Reading a nanobody interface on a DUF3630 family protein

The surface this nanobody covers is a patch of strands and loops on a DUF3630 family protein from Gammaproteobacteria, where acidic side chains lie among aromatic ones. Every structure and effect described here comes from computational prediction, and no binding has been measured.

Target sequence, possibly one domain of the protein: MSWMPISKDALENEIASQCKDISDEELAYFNKIRVPLESVKIERWGNTESGFVVAKVGATIIFYEDIEEGFEITELNEQGAISDYGASQFTLQQVINQLRASTS

Starting nanobody: QVQLQESGGGLEQAGDSLRLSCAASGLTLSNYHMGWFRQAPGKEREFVAYIFKRSGRTYYTNSVKGRFTISRDNAKNTVYLQMNSLKPEDTAVYYCARNTRFRSSNPVGTVDYWGQGTQVTVSS

The predicted pose of the binder on its target:
Amino acid sequence: MSWMPISKDALENEIASQCKDISDEELAYFNKIRVPLESVKIERWGNTESGFVVAKVGATIIFYEDIEEGFEITELNEQGAISDYGASQFTLQQVINQLRASTS
Amino acid sequence: QVQLQESGGGLEQAGDSLRLSCAASGLTLSNYHMGWFRQAPGKEREFVAYIFKRSGRTYYTNSVKGRFTISRDNAKNTVYLQMNSLKPEDTAVYYCARNTRFRSSNPVGTVDYWGQGTQVTVSS
């Protein structure tokens, strides 16, 4: 039928499932940076939609892109919204490692 | 061997319609985000239209919204660009492109394979 936004519970289950597929070191890093799921505005092609922030490091966040179904990294704009989004369908492991590589 | 072959370009009058096709071989189109881009003489290649692989959602640059429609036919492994109400400013070489990755701030930079291009010329 028509697409619906992912629920908080469904996203929590997806995160738990994907945590089974990562190393202890990756999981430790994720647990250090993860946040309780937070609603966030997403500016997509002239529309304001919503999603969830999963993790934060400073201004950088991991969010779940629930239309193309994947984890993505971006920075929030001055209004606290996502305007430079990705739709690359990354796994949780992939975005964790991207963020680890970019932090010093 | 992957190939993206554009066709359907030509010389049109302002206000006319034209349909571009992009036939793919060596790949299954539904596994990729697909897009149309264009390059006018002396200008950089710019984003025109995009179709996301999973949702089929479409995105357009502002200058073509309401006039152009991207679509795909998975059975024919072909992407289309329906171009209505053509303007002289639409004159360009049009390229089909595929992506596995996407970032909204730089659609051109996420392209991982370009087609050969097809010329569209719109006279006033």
């Amino acid at each position: 039928m028509s697409w619906m936004p992912i629920s908080k519970d469904a996203l929590e289950n997806e995160i738990a499932s994907q945590c089974k597929d990562i190393s202890d070191e990756e999981l430790a890093y994720f647990n250090k940076i993860r946040v309780p799921l937070e609603s966030v505005k997403i500016e997509r092609w002239g529309n304001t939609e919503s999603g969830f922030v999963v993790a934060k490091v400073g201004a950088t966040i991991i969010f779940y892109e629930d239309i193309e179904e994947g984890f993505e990294i971006t920075e929030l704009n001055e209004q606290g919204a996502i305007s430079d989004y990705g739709a690359s369908q990354f796994t949780l492991q992939q975005v964790i490692n991207q963020l680890r590589a970019s932090t010093s | 061997q992957v190939q993206l072959q554009e066709s359907g370009g030509g010389l049109e009058q302002a206000g006319d319609s034209l349909r571009l096709s992009c036939a793919a071989s060596g790949l299954t189109l539904s596994n990729y985000h697909m897009g149309w881009f264009r390059q006018a003489p002396g200008k950089e290649r710019e984003f025109v239209a995009y179709i996301f692989k999973r949702s089929g959602r479409t995105y357009y640059t502002n200058s073509v919204k309401g006039r152009f429609t991207i679509s795909r036919d998975n059975a024919k492994n072909t992407v289309y660009l329906q171009m209505n109400s053509l303007k002289p400013e639409d004159t360009a070489v049009y390229y089909c492109a595929r992506n596995t990755r996407f970032r909204s701030s730089n659609p051109v930079g996420t392209v991982d394979y370009w087609g050969q291009g097809t010329q569209v010329t719109v006279s006033s």

Numbering runs sequentially along each chain, without an antibody scheme. Mutations are always in the binder, and each variant is compared with the parent sequence, the best design up to that point.

1. Q: In CDR3, F102 packs against target W45, Y85 and A87, while R103 forms a salt bridge with target D84. What does F102→Y + R103→P do? A: Predicted affinity decreases sharply, and no reliable pose emerges. Proline removes the charge and constrains the backbone, which may distort the loop, though tyrosine could contribute too.

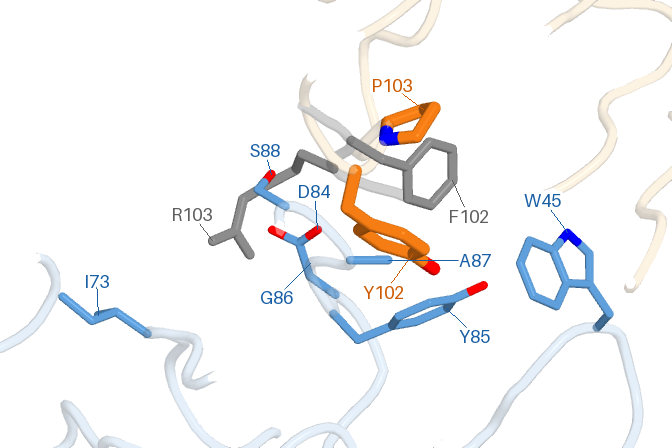
F102→Y + R103→P laid onto the parent's pose near target W45, D84 and Y85, with old side chains gray, new ones orange and target residues blue. The close-ups each come from a single predicted structure, whose polar contacts are dashed; the text counts only contacts that most of the models share.

2. Q: What if those same residues, with their aromatic packing and salt bridge, undergo F102→E + R103→S? A: Predicted affinity increases, and this becomes the parent sequence. In a shifted pose, E102 hydrogen-bonds to target Q89, and both new residues pair their backbones with target Y85. That fit may outweigh placing E102 near the target's acidic E65 and E72.

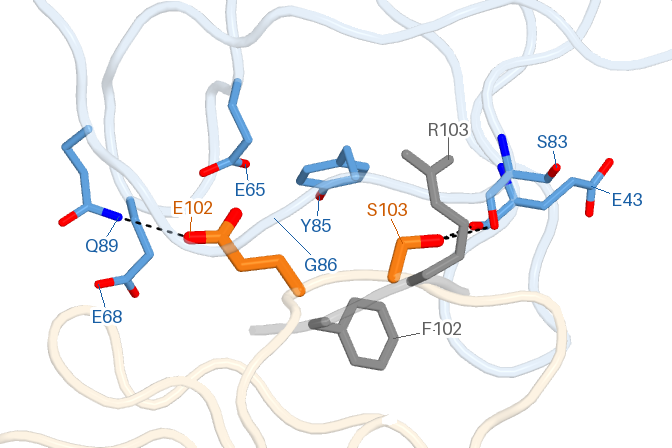
F102→E + R103→S near target E43, Y85 and Q89, with the old binder laid onto the new pose.

3. Q: In CDR2, Y50 rests on target W45, while R57 touches target W3 and I67 and pairs with E49. How does Y50→V + R57→V fare? A: Both mutations are carried forward, as predicted affinity increases. The valines keep the nonpolar contacts, the salt bridge goes, and binder F52 now reaches W45. Smaller side chains may let these surfaces settle together.

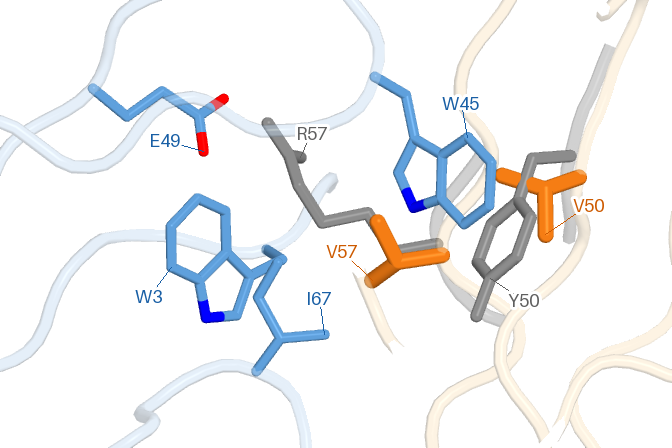
Y50→V + R57→V beside target W3, W45, E49 and I67.

4. Q: S55 touches target I67 and hydrogen-bonds to E68 through both side chain and backbone; P107 lies against target W45. What follows from S55→I + P107→S? A: There is a large decrease in predicted affinity. I55 packs on target W3 and I67, and S107 still meets W45. Losing both bonds to E68 is a plausible cause.

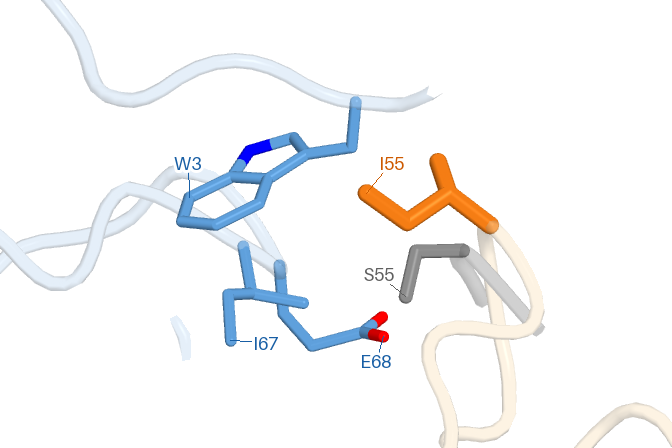
S55→I with target W3, I67 and E68.

5. Q: Y59 contacts target R44, W45, N47 and I67 and hydrogen-bonds to E49. With S55 holding target E68, what comes of S55→R + Y59→W? A: Predicted affinity decreases steeply, leaving no dependable pose. Both replacements are bulkier and lack the original hydroxyl, so either could disrupt the fit.

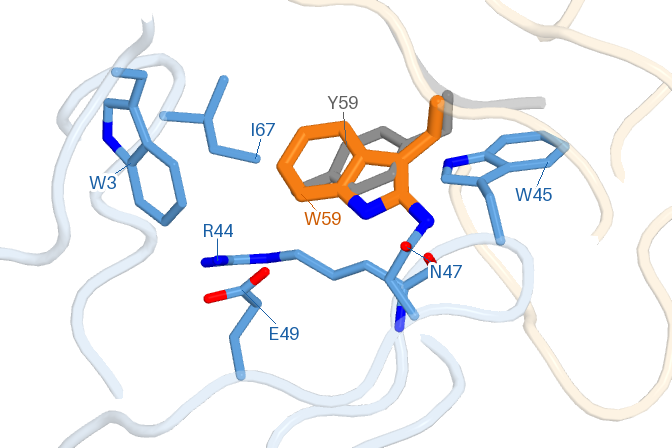
Y59→W among target R44, W45, N47, E49 and I67.

6. Q: N99 only grazes target W45, whereas P107 packs against it. What is the effect of N99→Q + P107→G? A: Predicted affinity decreases. Both new residues merely brush W45. Glycine removes the proline ring, probably costing packing and loop rigidity, although its effect is not isolated.

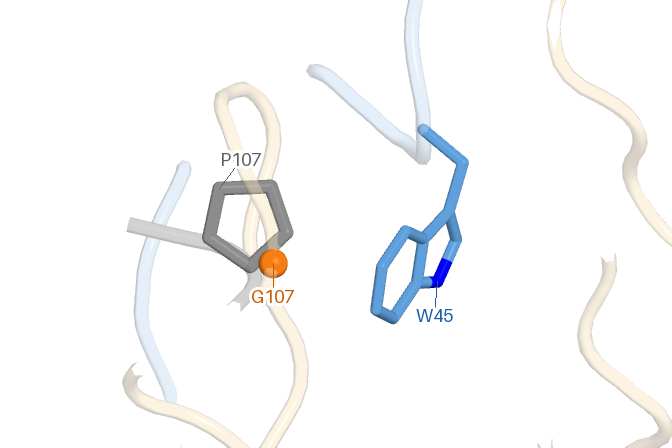
P107→G next to target W45.

7. Q: S103 touches and hydrogen-bonds to target D84. What happens when S103→R restores the starting residue? A: This single mutation decreases predicted affinity. R103 does form a salt bridge with D84, so the contacts do not explain the result. Serine may simply suit the current loop shape better.

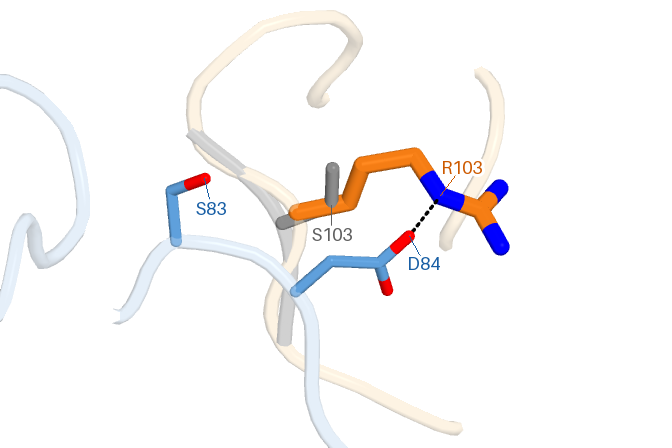
S103→R near target S83 and D84.

8. Q: E102 now hydrogen-bonds to target W45 and packs on W45 and Y85; S104 bonds to the backbone of target E43, W45 and S83. What about E102→D + S104→R? A: Predicted affinity decreases substantially. The shorter D102 loses W45 and sits near acidic target E65. R104 gains a salt bridge with target D84 but gives up the E43 and W45 bonds, apparently a poor exchange.

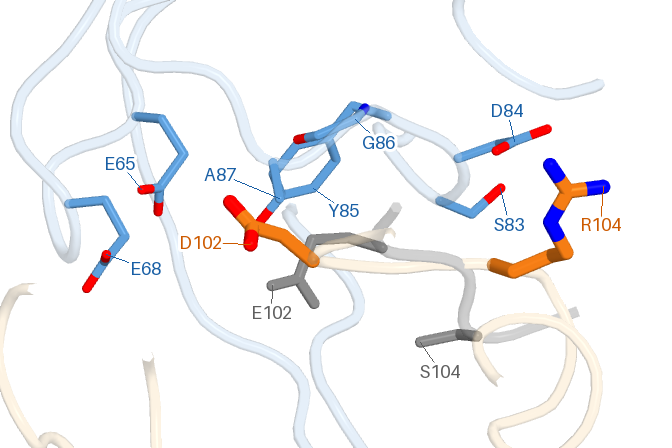
E102→D + S104→R with target E65, S83, D84 and Y85.

9. Q: R54 packs on target E68 and Q89 and hydrogen-bonds to E68, while S103 bonds to target D84. Where does R54→S + S103→F lead? A: To a large decrease in predicted affinity, without a trustworthy pose. Serine likely loses arginine's reach, and phenylalanine cannot hydrogen-bond to a carboxylate through its ring. Either might be responsible.

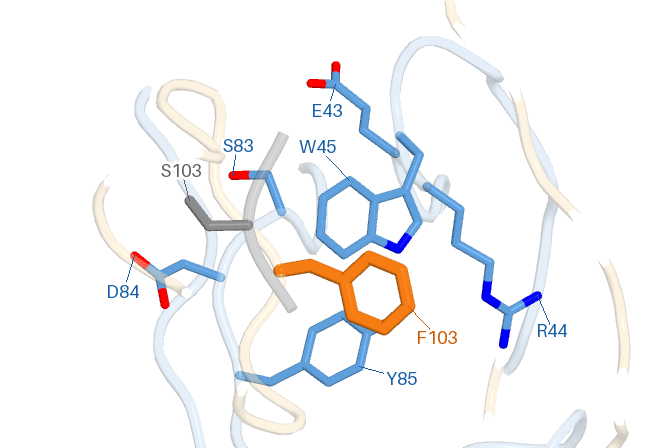
S103→F laid onto the parent's pose near target S83, D84 and Y85.

10. Q: V50 packs on target W45, and E102 hydrogen-bonds to it. How does bringing back two starting residues, V50→Y + E102→F, turn out? A: The variant shows decreased predicted affinity. Both rings touch W45, and F102 also meets target R44, S83 and Y85. However, glutamate's hydrogen bond disappears and binder F52 loses W45, suggesting that the added bulk disturbs the fit.

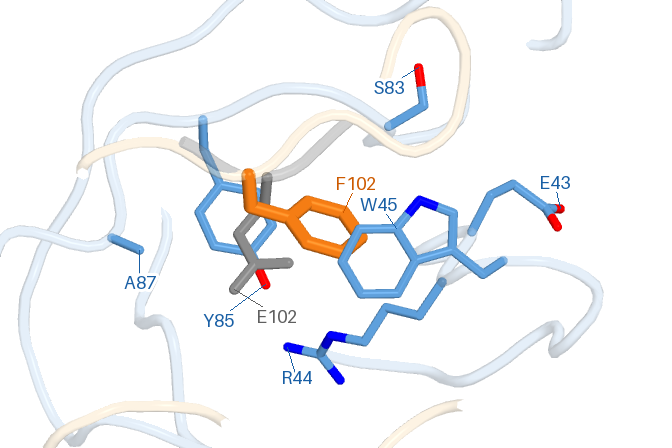
E102→F among target R44, W45, S83 and Y85.

11. Q: Y59 spans target R44, W45, N47, E49 and I67, while E102 bonds to W45. What does Y59→S + E102→I bring? A: A marked decrease in predicted affinity. S59 hydrogen-bonds to target N47 and the W45 backbone, and I102 packs on W45 and Y85. These contacts seem unable to replace tyrosine's broad packing and glutamate's hydrogen bond.

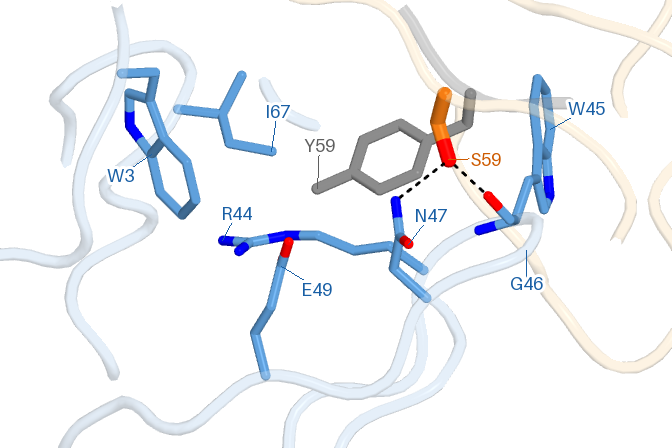
Y59→S with target R44, W45, N47, E49 and I67.

12. Q: E102 bonds to target W45, and S104 to the backbone of target E43, W45 and S83. What results from E102→L + S104→P? A: Predicted affinity decreases greatly. L102 keeps the backbone pairing with target Y85, and P104 packs along target E43, R44 and W45. Proline has neither a hydroxyl nor a backbone NH, so lost hydrogen bonds probably contribute.

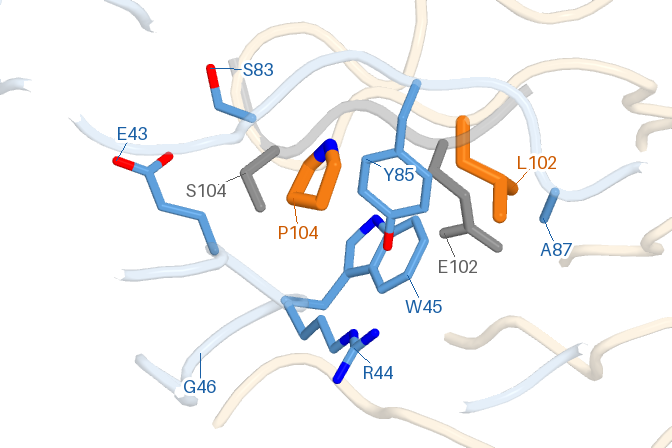
E102→L + S104→P near target E43, W45, S83 and Y85.

13. Q: T100 hardly reaches target A87, while R101 pairs with target D84 and packs on Y85. How does T100→K + R101→G compare? A: It decreases predicted affinity. K100 gains a backbone bond with A87, but G101 only skims the target. Moving the positive charge by one position does not preserve the salt bridge, which may account for the loss.

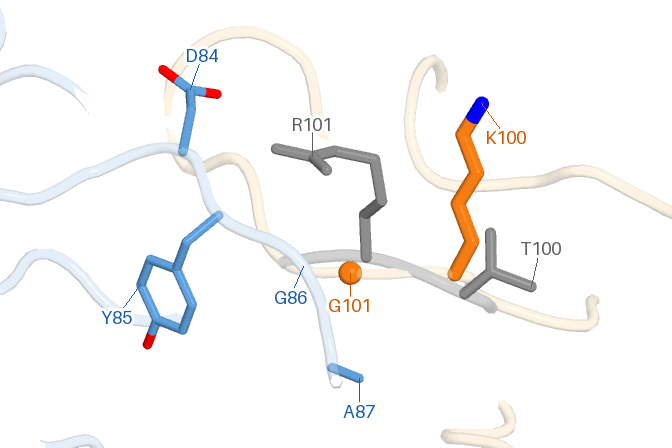
T100→K + R101→G beside target D84, Y85 and A87.

14. Q: S55 bonds to target E68, and Y59 covers W45 and its neighbours while bonding to target E49. What does S55→G + Y59→R yield? A: Predicted affinity decreases strongly. G55 makes no lasting contact. R59 keeps W45 and forms a salt bridge with E49, but approaches positively charged target R44. Both repulsion and the lost E68 bonds could matter.

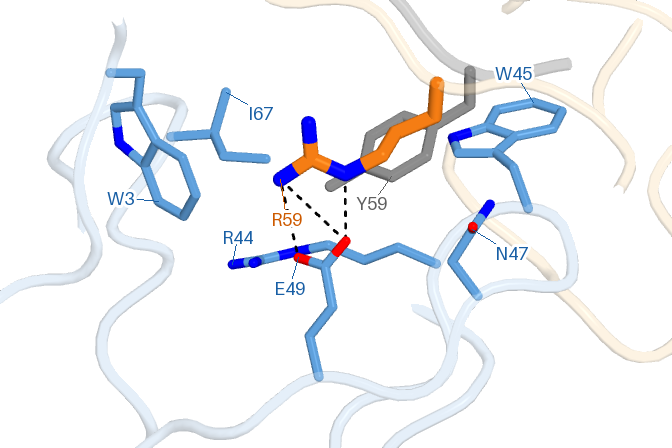
Y59→R near target R44, W45 and E49.

15. Q: S55 touches target I67 and bonds twice to E68. What does S55→N do on its own? A: Predicted affinity decreases sharply. The pose shifts, with N55 bonding to the I67 backbone instead of E68, and binder H33 losing target E68 and A87. Polarity alone seems insufficient; serine's short hydroxyl side chain probably matters.

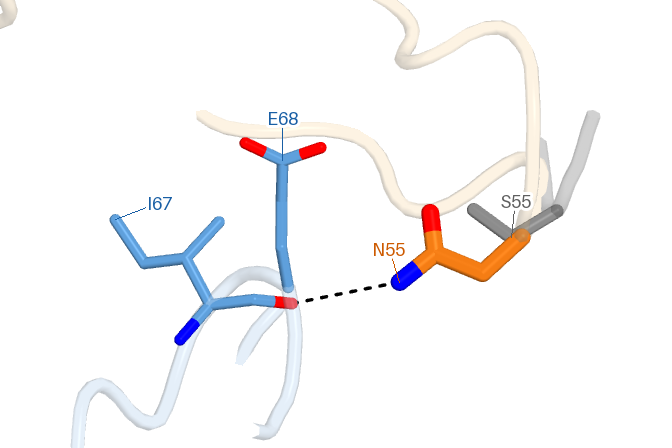
S55→N near target I67 and E68, with the old binder laid onto the new pose.

16. Q: Y59 packs across the target's W45 region, and S104 bonds to the backbone of target E43, W45 and S83. What is the outcome of Y59→S + S104→W? A: A steep decrease in predicted affinity, with no convincing pose. Serine gives up a broad contact surface, while tryptophan may be too large to fit against the target backbone.

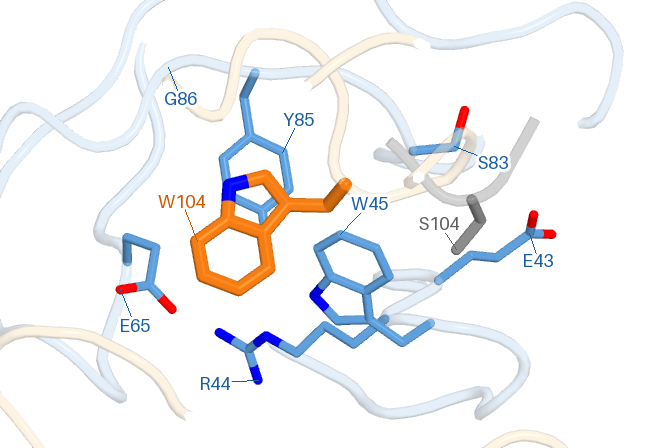
S104→W laid onto the parent's pose near target E43, W45 and S83.

17. Q: H33 in CDR1 packs on target E68 and A87, and T110 on target W45. How does H33→K + T110→D perform? A: Predicted affinity decreases heavily, and the pose is uncertain. Lysine may not reproduce histidine's packing, and aspartate may be poorly tolerated against an aromatic ring; the two effects cannot be separated.

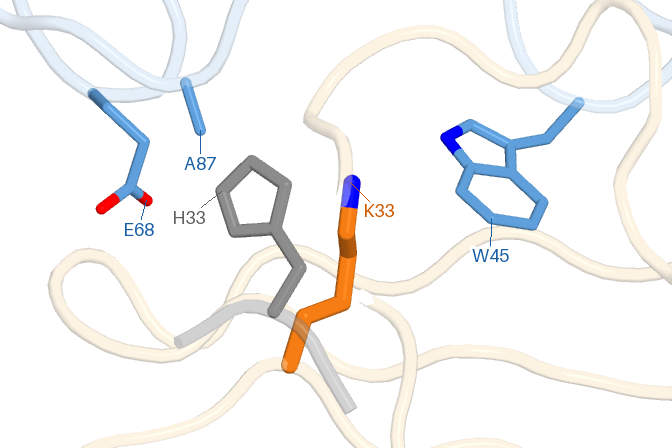
H33→K with target W45, E68 and A87.

18. Q: N99 makes only glancing contact with target W45. What does N99→R change? A: Predicted affinity increases, and the mutation is kept. R99 packs against W45, plausibly because its long, positively charged side chain suits an aromatic face. This appears to outweigh losing a few contacts elsewhere, including a hydrogen bond from binder K65 to target N47.

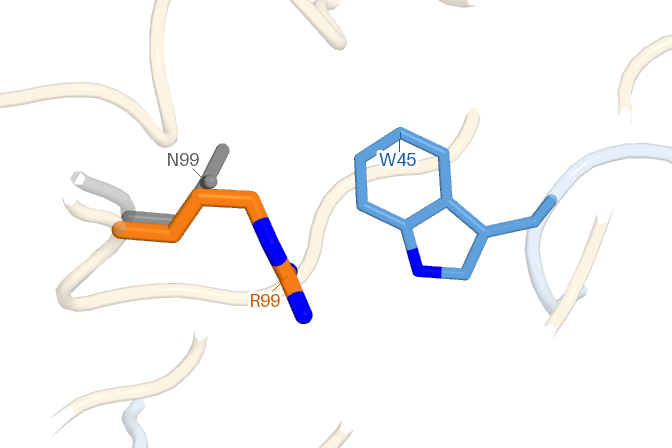
N99→R beside target W45.

The best design overall carries Y50→V + R57→V + N99→R + F102→E + R103→S. Its predicted affinity is far higher than that of the starting nanobody, and its interface is modelled with confidence.

Final nanobody: QVQLQESGGGLEQAGDSLRLSCAASGLTLSNYHMGWFRQAPGKEREFVAVIFKRSGVTYYTNSVKGRFTISRDNAKNTVYLQMNSLKPEDTAVYYCARRTRESSSNPVGTVDYWGQGTQVTVSS

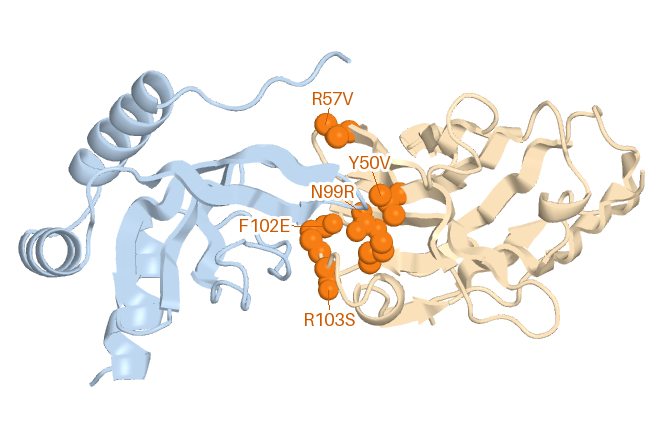
The final complex, with the target pale blue, the binder pale orange and side chains that differ from the start as orange spheres.

The predictions favor a binder that surrounds target W45, using F47, V50, Y59, R99, P107 and T110 for packing and E102 for a hydrogen bond. In CDR2, they favor compact valines at 50 and 57, tyrosine at 59 reaching target E49, and serine at 55 holding target E68 alongside binder H33, F52 and R54. In CDR3, they favor arginine at 101 and serine at 103 facing target D84, with the backbones of E102 and a small S104 pairing with target Y85 and S83.

Single mutations support S55, R99 and S103 most directly; the other preferences rest on paired changes or modelled contacts. The predictions discourage replacing S55 or Y59, putting bulky residues or proline at 103 or 104, and trading fitted hydrogen bonds for extra packing or a new salt bridge simply because the target is acidic.